# Mutating a helical minibinder against V-type ATP synthase subunit D

The surface covered by the binder was a long, mostly helical face of V-type ATP synthase subunit D from Propionibacteriales, rich in leucine and interspersed with charged side chains. The binder, a 64-residue miniprotein, lay along it with two helices. Every structure and outcome below reflects a computed prediction of the interface, and none was measured in a laboratory.

Target sequence: MQSLVATRSELLDRRRRAAFVAQGRDLLKDKRTALVREFRHHQTELLDGLERLRTLAVQARQHLDEATAVRGPETLASGALAAATGIGAELRSRTVAGVHVFDLRHDPVRRNAGTRGWAPALASAHLDTVALAYEEQLEWLLDLCAVELSVRRLATEIARTTTQVNALDNIVLPQLHDEARRIALTLDEREREEHARLRRARTRRASRDATSDRLDRSRSAA

Starting binder sequence: MSKKLIKKVSRLMKKIQKKFLKALSRIRKNSGGDVDEVIDILQDMLDDVGPDIDEMIDALRKLL

Structure prediction before any mutation:
Amino acid sequence: MQSLVATRSELLDRRRRAAFVAQGRDLLKDKRTALVREFRHHQTELLDGLERLRTLAVQARQHLDEATAVRGPETLASGALAAATGIGAELRSRTVAGVHVFDLRHDPVRRNAGTRGWAPALASAHLDTVALAYEEQLEWLLDLCAVELSVRRLATEIARTTTQVNALDNIVLPQLHDEARRIALTLDEREREEHARLRRARTRRASRDATSDRLDRSRSAA
Amino acid sequence: MSKKLIKKVSRLMKKIQKKFLKALSRIRKNSGGDVDEVIDILQDMLDDVGPDIDEMIDALRKLL
Repeated sequence: MQSLVATRSELLDRRRRAAFVAQGRDLLKDKRTALVREFRHHQTELLDGLERLRTLAVQARQHLDEATAVRGPETLASGALAAATGIGAELRSRTVAGVHVFDLRHDPVRRNAGTRGWAPALASAHLDTVALAYEEQLEWLLDLCAVELSVRRLATEIARTTTQVNALDNIVLPQLHDEARRIALTLDEREREEHARLRRARTRRASRDATSDRLDRSRSAA
Repeated sequence: MSKKLIKKVSRLMKKIQKKFLKALSRIRKNSGGDVDEVIDILQDMLDDVGPDIDEMIDALRKLL
């Protein structure tokens, strides 16, 4: 246990530090409240987006099954899907309560039949439908990646902020309050001892003065 | 807030991303391949990610 110097200056120092720490703890609680609000918004967005991705995946599977059943073997130029891999993307960010949240900007993933990269004579409604379904899923997946990143960053910062609040509440503030209490008690004990010492000195002085007054009256009566 | 559920959501999203990227990589390696192989790769990917999406939705609903 550290030795505490029991002075009024040290007592005031502990009290000032406790007030400063409590103010910081309250600011962290306010930050956490804002982060939780943003987290719930992005969590709902991710959930809604995943439900839509699930629906698109079911639709894409149905289109693939239909394409297989209707058409025999043909060459789907892997160039159409390779061209989709050339989609430009830009990660954009904004700040909420000190946490960067992200949106992904990208070129449209869906393409018209004339832009898919296979010859018009080979194009068909079935191939266009399959390509559209897959492109739509990829577009949504890209959007969801940005939302998920935001959810993860917000959750991490909420956890970090909670740990900070708990440390201040359960360790730092109690320690400062305990040190201040012990310093105050020591100062009170010193004051009581000083007061008792002064009372004893006054009592002895009063006894000497009273004895002197009796002796002085005895000598004067004479 | 459940750290286990948040970690699970993050892990599943990464798993879904990996499966989509793996499917694209397989299609690229079959440059000049036939339609049946591309369709098979896409069907395998859709079958593989479906349970992951469902599990992620379930985890997110528990957080709400």

The binder's first helix ran past target Y134, L141, C145 and E148, while its second followed the target helix bearing L47, L50, R54, R61 and L64. Each mutant was made from the running best, initially the starting binder, and compared with it. Mutations always refer to binder residues.

## 1. I27V and I57K

Binder I27, in the first helix, rested on target L81, and binder I57, in the second, lay against target L47, L50, E51 and R54. Checked in silico, I27V with I57K looked like a binder upgrade, and this mutant became the running best.

V27 kept the contact with target L81. K57 still lay along target L47 and L50 and formed a salt bridge with E51. Elsewhere, binder L24 reached target L81 and binder I39 reached target A67. Lysine plausibly suited a site where leucines adjoin an acid, but neither mutation could be credited individually.

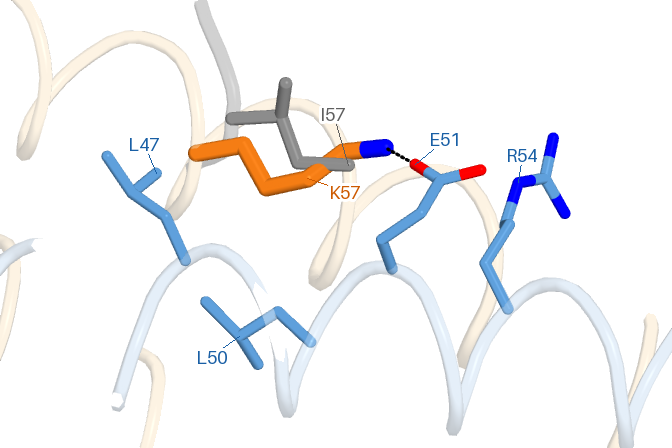
I57K beside target L47, L50, E51 and R54, with the old side chain in gray, the new one in orange and target residues in blue. These views use one predicted model apiece and draw its polar contacts as dashes; the text counts only contacts that most of the models share.

## 2. I39P

Binder I39, early in the second helix, was nestled against target L64, A67 and L127. I39P was a large predicted loss for binding and was discarded.

The mutant could not be placed on the target with confidence. Proline lacks the backbone NH needed for helical hydrogen bonding, so it may have distorted the helix as well as removing a hydrophobic contact.

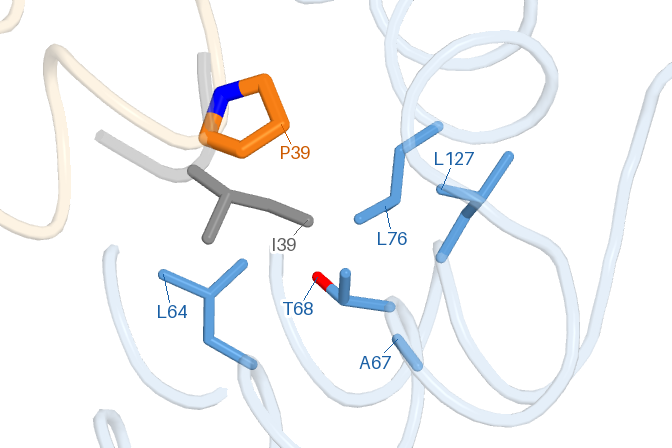
I39P with target L64, A67, T68, L76 and L127.

## 3. A23E and L24S

In the first helix, binder A23 grazed target Y134, and binder L24 lay against target L81 and T85. Engineered into the running best, A23E and L24S were predicted to loosen binding severely, and both were dropped.

No reliable binding arrangement emerged. Glutamate may have brought a charge too close to a largely nonpolar patch, although the contribution of the serine could not be separated from it.

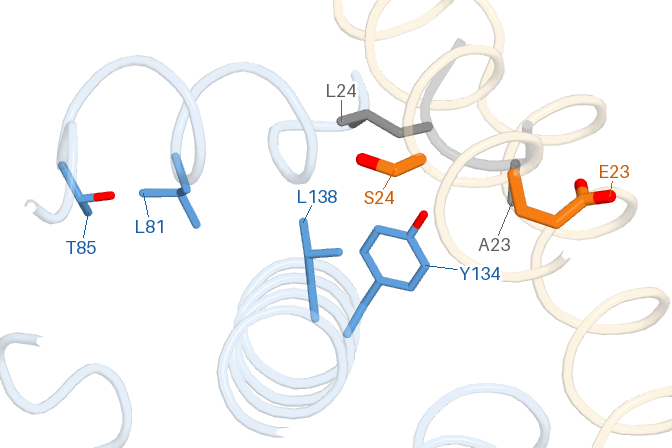
L24S and A23E near target L81, T85, Y134 and L138.

## 4. I53M

Binder I53, in the second helix, contacted target L50, L53 and R54. In the prediction, I53M rendered the binder far less sticky toward the target, so isoleucine stayed.

The modelled complex became uncertain, leaving no dependable contacts to inspect. Because methionine is also hydrophobic, the result suggested a requirement for shape: a compact, branched side chain may have fitted where a longer, flexible one did not.

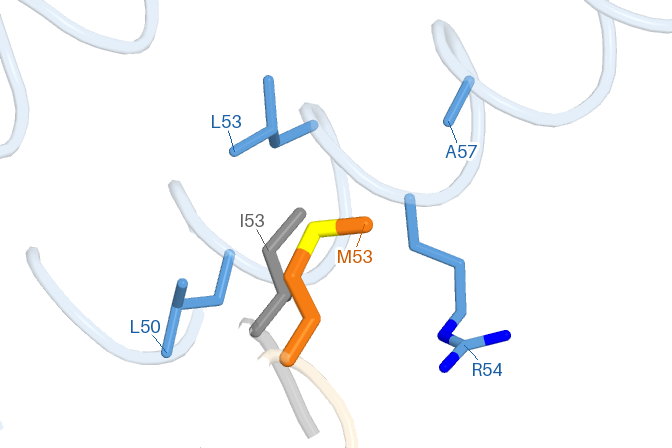
I53M among target L50, L53, R54 and A57.

## 5. A23D and L42M

Binder A23 sat at the edge of target Y134, while binder L42, in the second helix, bridged target L64 and Y134. On computational evaluation, A23D with L42M looked like a major downgrade and was not retained.

The binder's position was again unresolved. Both mutants with an acid at position 23 had fared badly, consistent with a cost for negative charge there. Each carried a second mutation, however, and here methionine could equally have disturbed the fit.

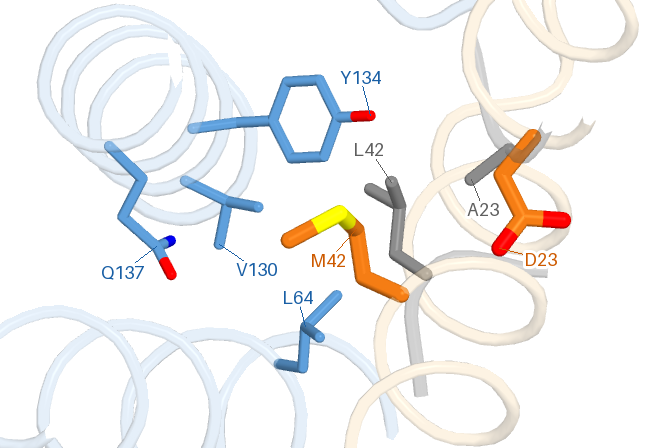
L42M and A23D, laid onto the earlier design's pose, with target L64, V130, Y134 and Q137.

## 6. M13P

Binder M13 projected from the first helix onto target L144, C145 and E148. M13P was computed to be a heavy loss for binding, and the running best stood.

No trustworthy pose was obtained. Proline probably both disrupted the helix and removed the reach of methionine, so the result said little about which other side chains this site might accept.

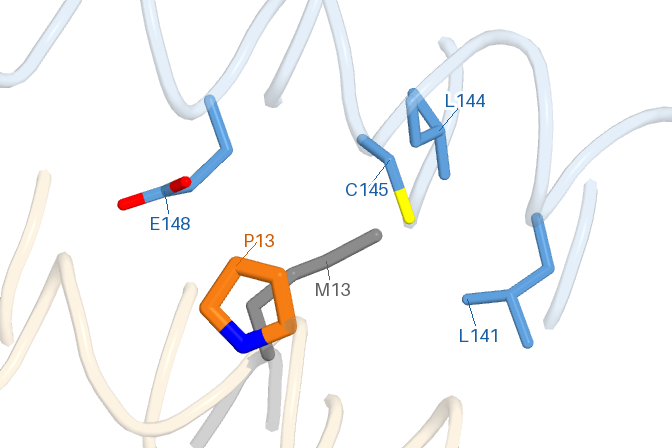
M13P opposite target L141, L144, C145 and E148.

## 7. V35L and L46R

In the second helix, binder V35 touched target E74 and L127, and binder L46 sat against target A57, A60 and R61. Introduced together, V35L and L46R sharply loosened predicted binding, and neither was kept.

The prediction did not settle on a convincing complex. Arginine was the more obvious suspect, since it would put a large positive group against two alanines and beside target R61. An effect of the bulkier residue at position 35 could not be excluded.

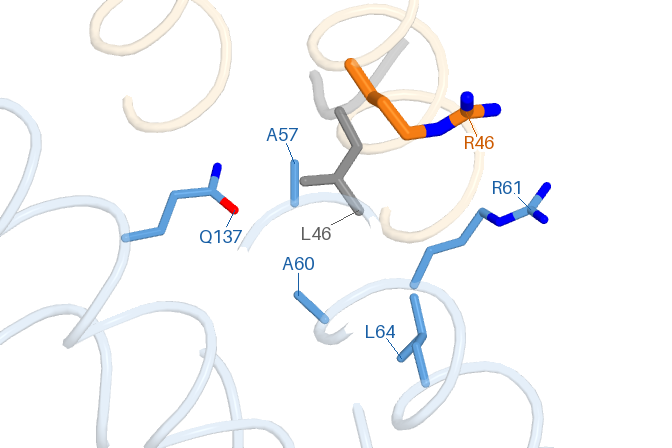
L46R with target A57, A60, R61, L64 and Q137.

## 8. K57I

Binder K57 lay along target L47 and L50 and paired with E51. Restoring the original residue through K57I left the binder about as sticky toward the target in the prediction, and the running best kept its lysine.

I57 contacted target L50 and E51 without a salt bridge. That ion pair therefore appeared dispensable, and lysine alone was unlikely to explain the gain in the first mutant. I27V may have contributed, although its unchanged contact offered no explanation.

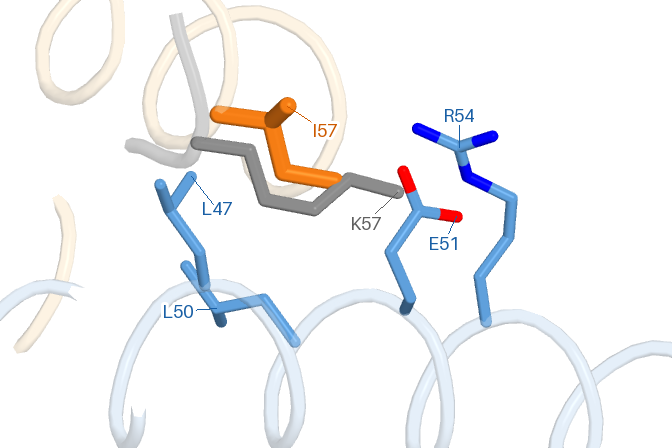
K57I beside target L47, L50, E51 and R54.

## 9. F20S and L42Y

Binder F20, in the first helix, lay against target Y134, Q137 and L141, with a backbone hydrogen bond to Y134. Binder L42 touched target L64 and the same tyrosine. Checked in silico, F20S with L42Y looked like a severe downgrade and was set aside.

The mutant had no well-defined placement. Serine would have vacated the space filled by a ring, while tyrosine might have crowded a site occupied by leucine. Either change could have been responsible.

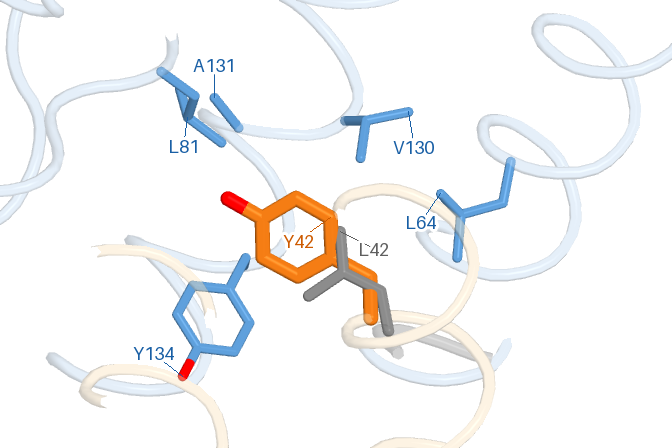
L42Y with target L64, L81, V130, A131 and Y134.

## 10. F20I

The next mutation replaced only binder F20, the ring lying on target Y134, Q137 and L141. F20I was a large predicted loss for binding and was not carried forward.

Here too, the interface could not be modelled with confidence. Hydrophobicity alone was apparently insufficient, perhaps because isoleucine lacks the reach and flat face of an aromatic ring.

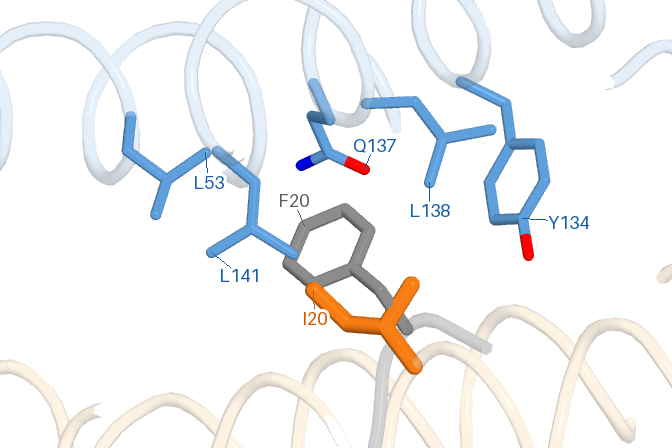
F20I among target L53, Y134, Q137, L138 and L141.

## 11. F20Y

Binder F20, still in contact with target Y134, Q137 and L141, was next changed to tyrosine. Engineered into the running best, F20Y tightened predicted binding, and the mutant became the new running best.

Y20 retained those neighbors, reached target L138 and formed a hydrogen bond with Q137. Binder M13, L24 and Q43 gained contacts with target L141, Y134 and R61, respectively, while binder V35 lost target L127. Tyrosine probably succeeded by preserving the ring that serine and isoleucine lacked while adding a polar group.

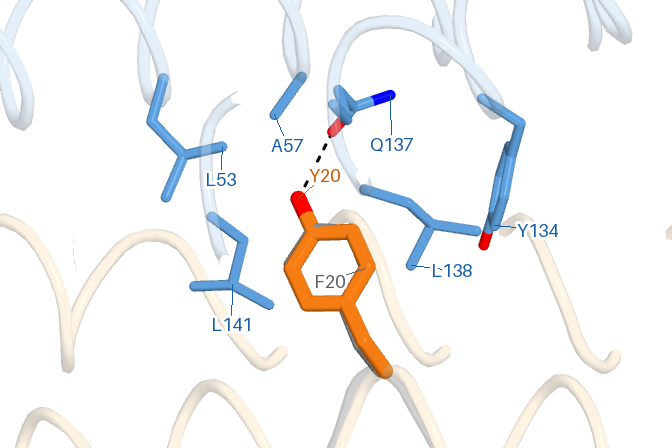
F20Y with target L53, A57, Y134, Q137, L138 and L141.

## 12. S10N

Binder S10, in the first helix, formed a hydrogen bond with target E148. S10N rendered the modelled binder much less sticky toward the target, and serine was retained.

No credible docked structure resulted. Asparagine can also donate hydrogen bonds, but it is larger and less favorable in helices. The site may have required a small donor at just the right distance from the glutamate.

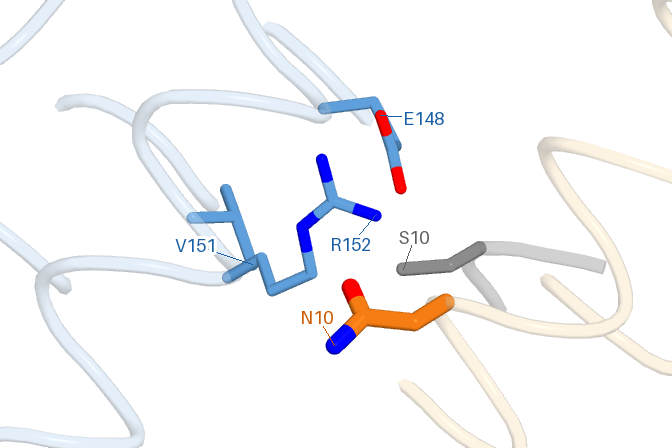
S10N facing target E148, V151 and R152.

## 13. L60E

Binder L60, late in the second helix, rested on target L46 and L47 and made a backbone hydrogen bond to target Q43. Assessed computationally, L60E looked like a steep downgrade and was rejected.

The binding mode became uncertain. Pressing a carboxylate against two leucines would probably strip it of water without supplying a compensating charge.

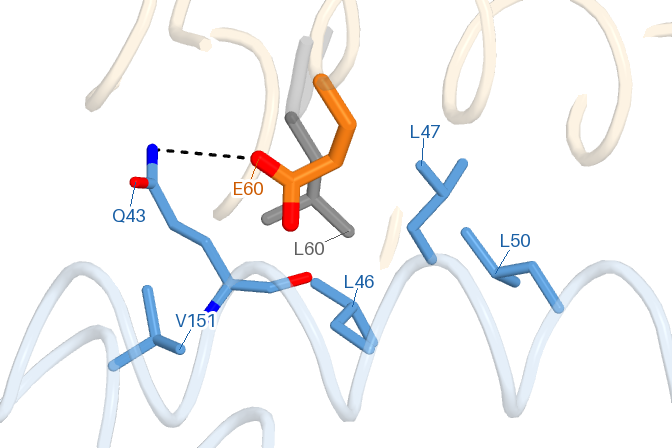
L60E near target Q43, L46, L47, L50 and V151.

## 14. G50I

Binder G50, midway along the second helix, made only marginal contact with target R54. G50I was a predicted gain for binding and joined the running best.

I50 lay against target R54, A57 and V58, and binder Q17 picked up a contact with target C145. The new side chain appeared to cover nonpolar surface that glycine had left open. Replacing glycine may also have steadied the helix.

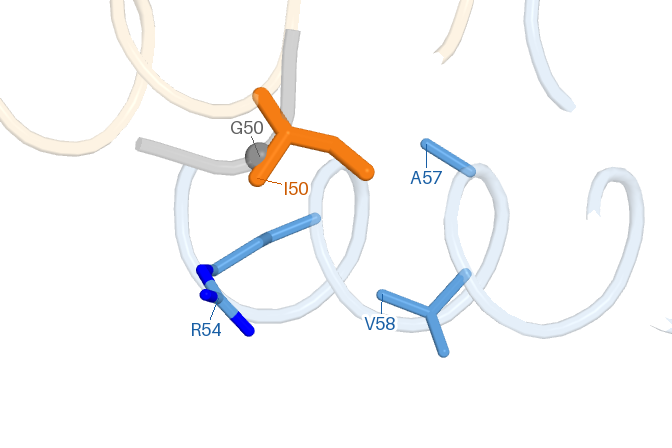
G50I opposite target R54, A57 and V58.

## 15. Q43I and L63I

Binder Q43, in the second helix, touched target R61 and L64 and hydrogen-bonded to D65. Binder L63, in the C-terminal tail, touched target F39 and made a backbone hydrogen bond to target Q43. Built into the running best, Q43I and L63I roughly preserved predicted binding and were not adopted.

Both isoleucines kept the packing contacts but lost the hydrogen bonds, and binder I6 gained a contact with target F39. Those bonds appeared nonessential, though opposing effects of the two mutations remained possible.

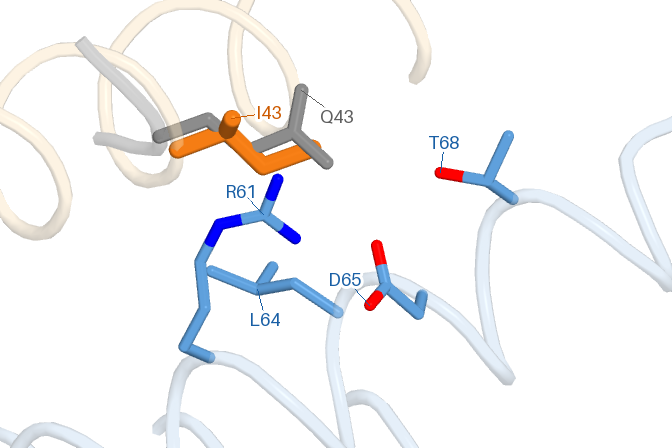
Q43I with target R61, L64, D65 and T68.

## 16. R28A

Binder R28, near the end of the first helix, donated a hydrogen bond to the backbone of target I87. R28A left the binder's predicted stickiness essentially unchanged, and arginine stayed in the running best.

A28 only brushed target G79 and A82. Binder V35 gained a contact with target E74, while binder L63 lost its backbone bond to target Q43. The arginine's hydrogen bond probably contributed little, as is common where water competes at an interface edge.

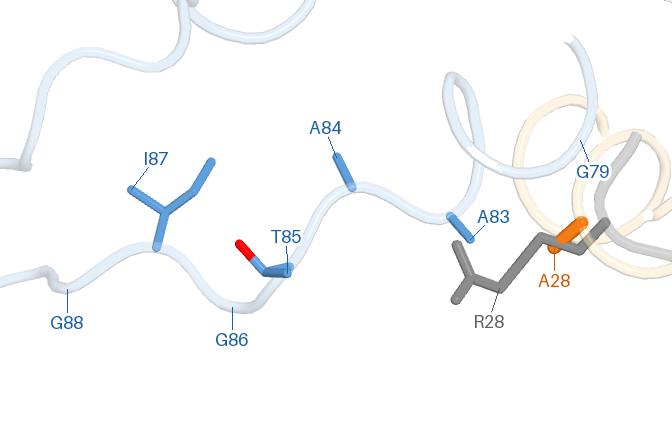
R28A beside target G79 and the stretch from A83 to G88.

## 17. L24G

In the running best, binder L24 leaned on target Y134. Checked in silico, L24G looked like a wash and was not taken forward.

G24 made a backbone hydrogen bond to target Y134. Contacts were lost between binder Y20 and target L138, binder V35 and target L76, and binder L42 and target Y134; why these losses cost so little was unclear. The tolerance of glycine pointed toward A23E as the cause of the third mutant's decline, although the running best had changed since then.

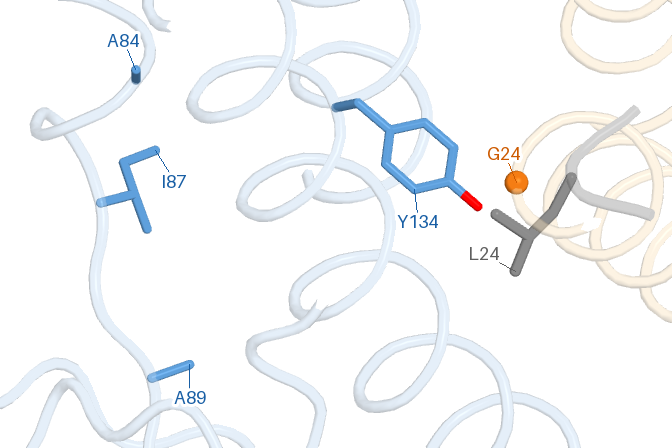
L24G near target A84, I87, A89 and Y134.

## 18. Q43I

Binder Q43, which touched target R61 and L64 and hydrogen-bonded to D65, was now mutated alone. Q43I was binding-neutral in the prediction, and glutamine was kept.

I43 maintained the contacts with target R61 and L64 without the hydrogen bond. This agreed with the earlier double mutant and suggested that covering these residues was sufficient, whether the side chain was polar or not.

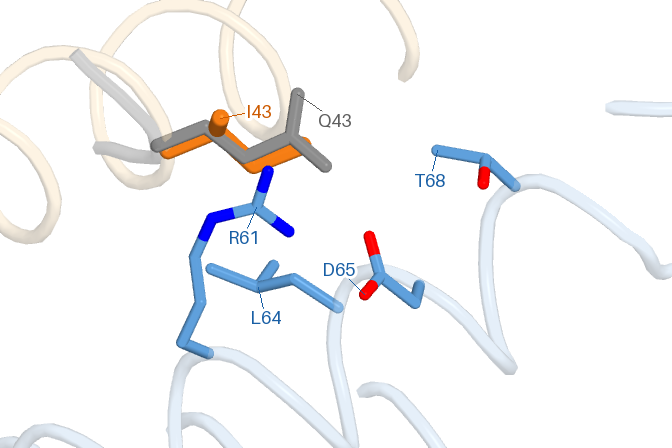
Q43I against target R61, L64, D65 and T68.

## The best design and what the target favors

The best design overall was mutant 14, which carried F20Y, I27V, G50I and I57K. Its interface was modelled with confidence, and it was predicted to bind far better than the starting binder.

Final binder sequence: MSKKLIKKVSRLMKKIQKKYLKALSRVRKNSGGDVDEVIDILQDMLDDVIPDIDEMKDALRKLL

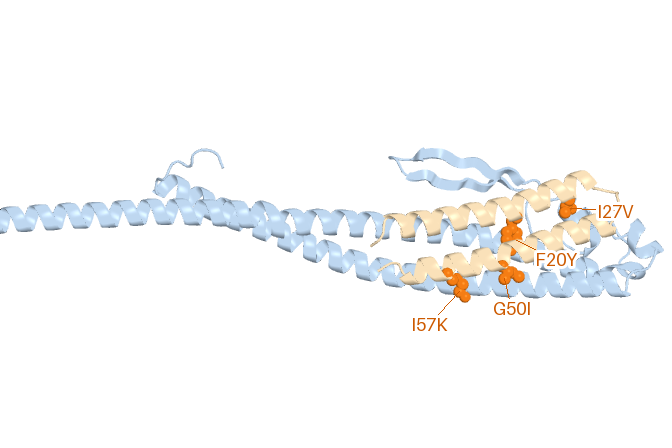
The whole final complex, with the target in pale blue, the binder in pale orange and side chains that differ from the start as orange spheres.

On the binder's first helix, the predictions favored an aromatic ring at position 20, preferably tyrosine, against target Y134, Q137, L138 and L141. They also favored keeping the small hydrogen-bonding S10 opposite target E148. On the second helix, they favored branched hydrophobic side chains: I50 over target R54, A57 and V58, I53 against target L50 and L53, and L60 on target L46 and L47. Binder M13, I39, L42 and L46 completed the nonpolar face, but were probed only with proline or in double mutants, so their exact requirements remained open.

Binder positions 24, 28, 43 and 57 were more permissive, each accepting a very different side chain with little predicted change. The predictions disfavored proline within the helices, charge against nonpolar patches (most clearly at position 60, and possibly at 23 and 46), and even modest changes of shape at positions 10 and 53.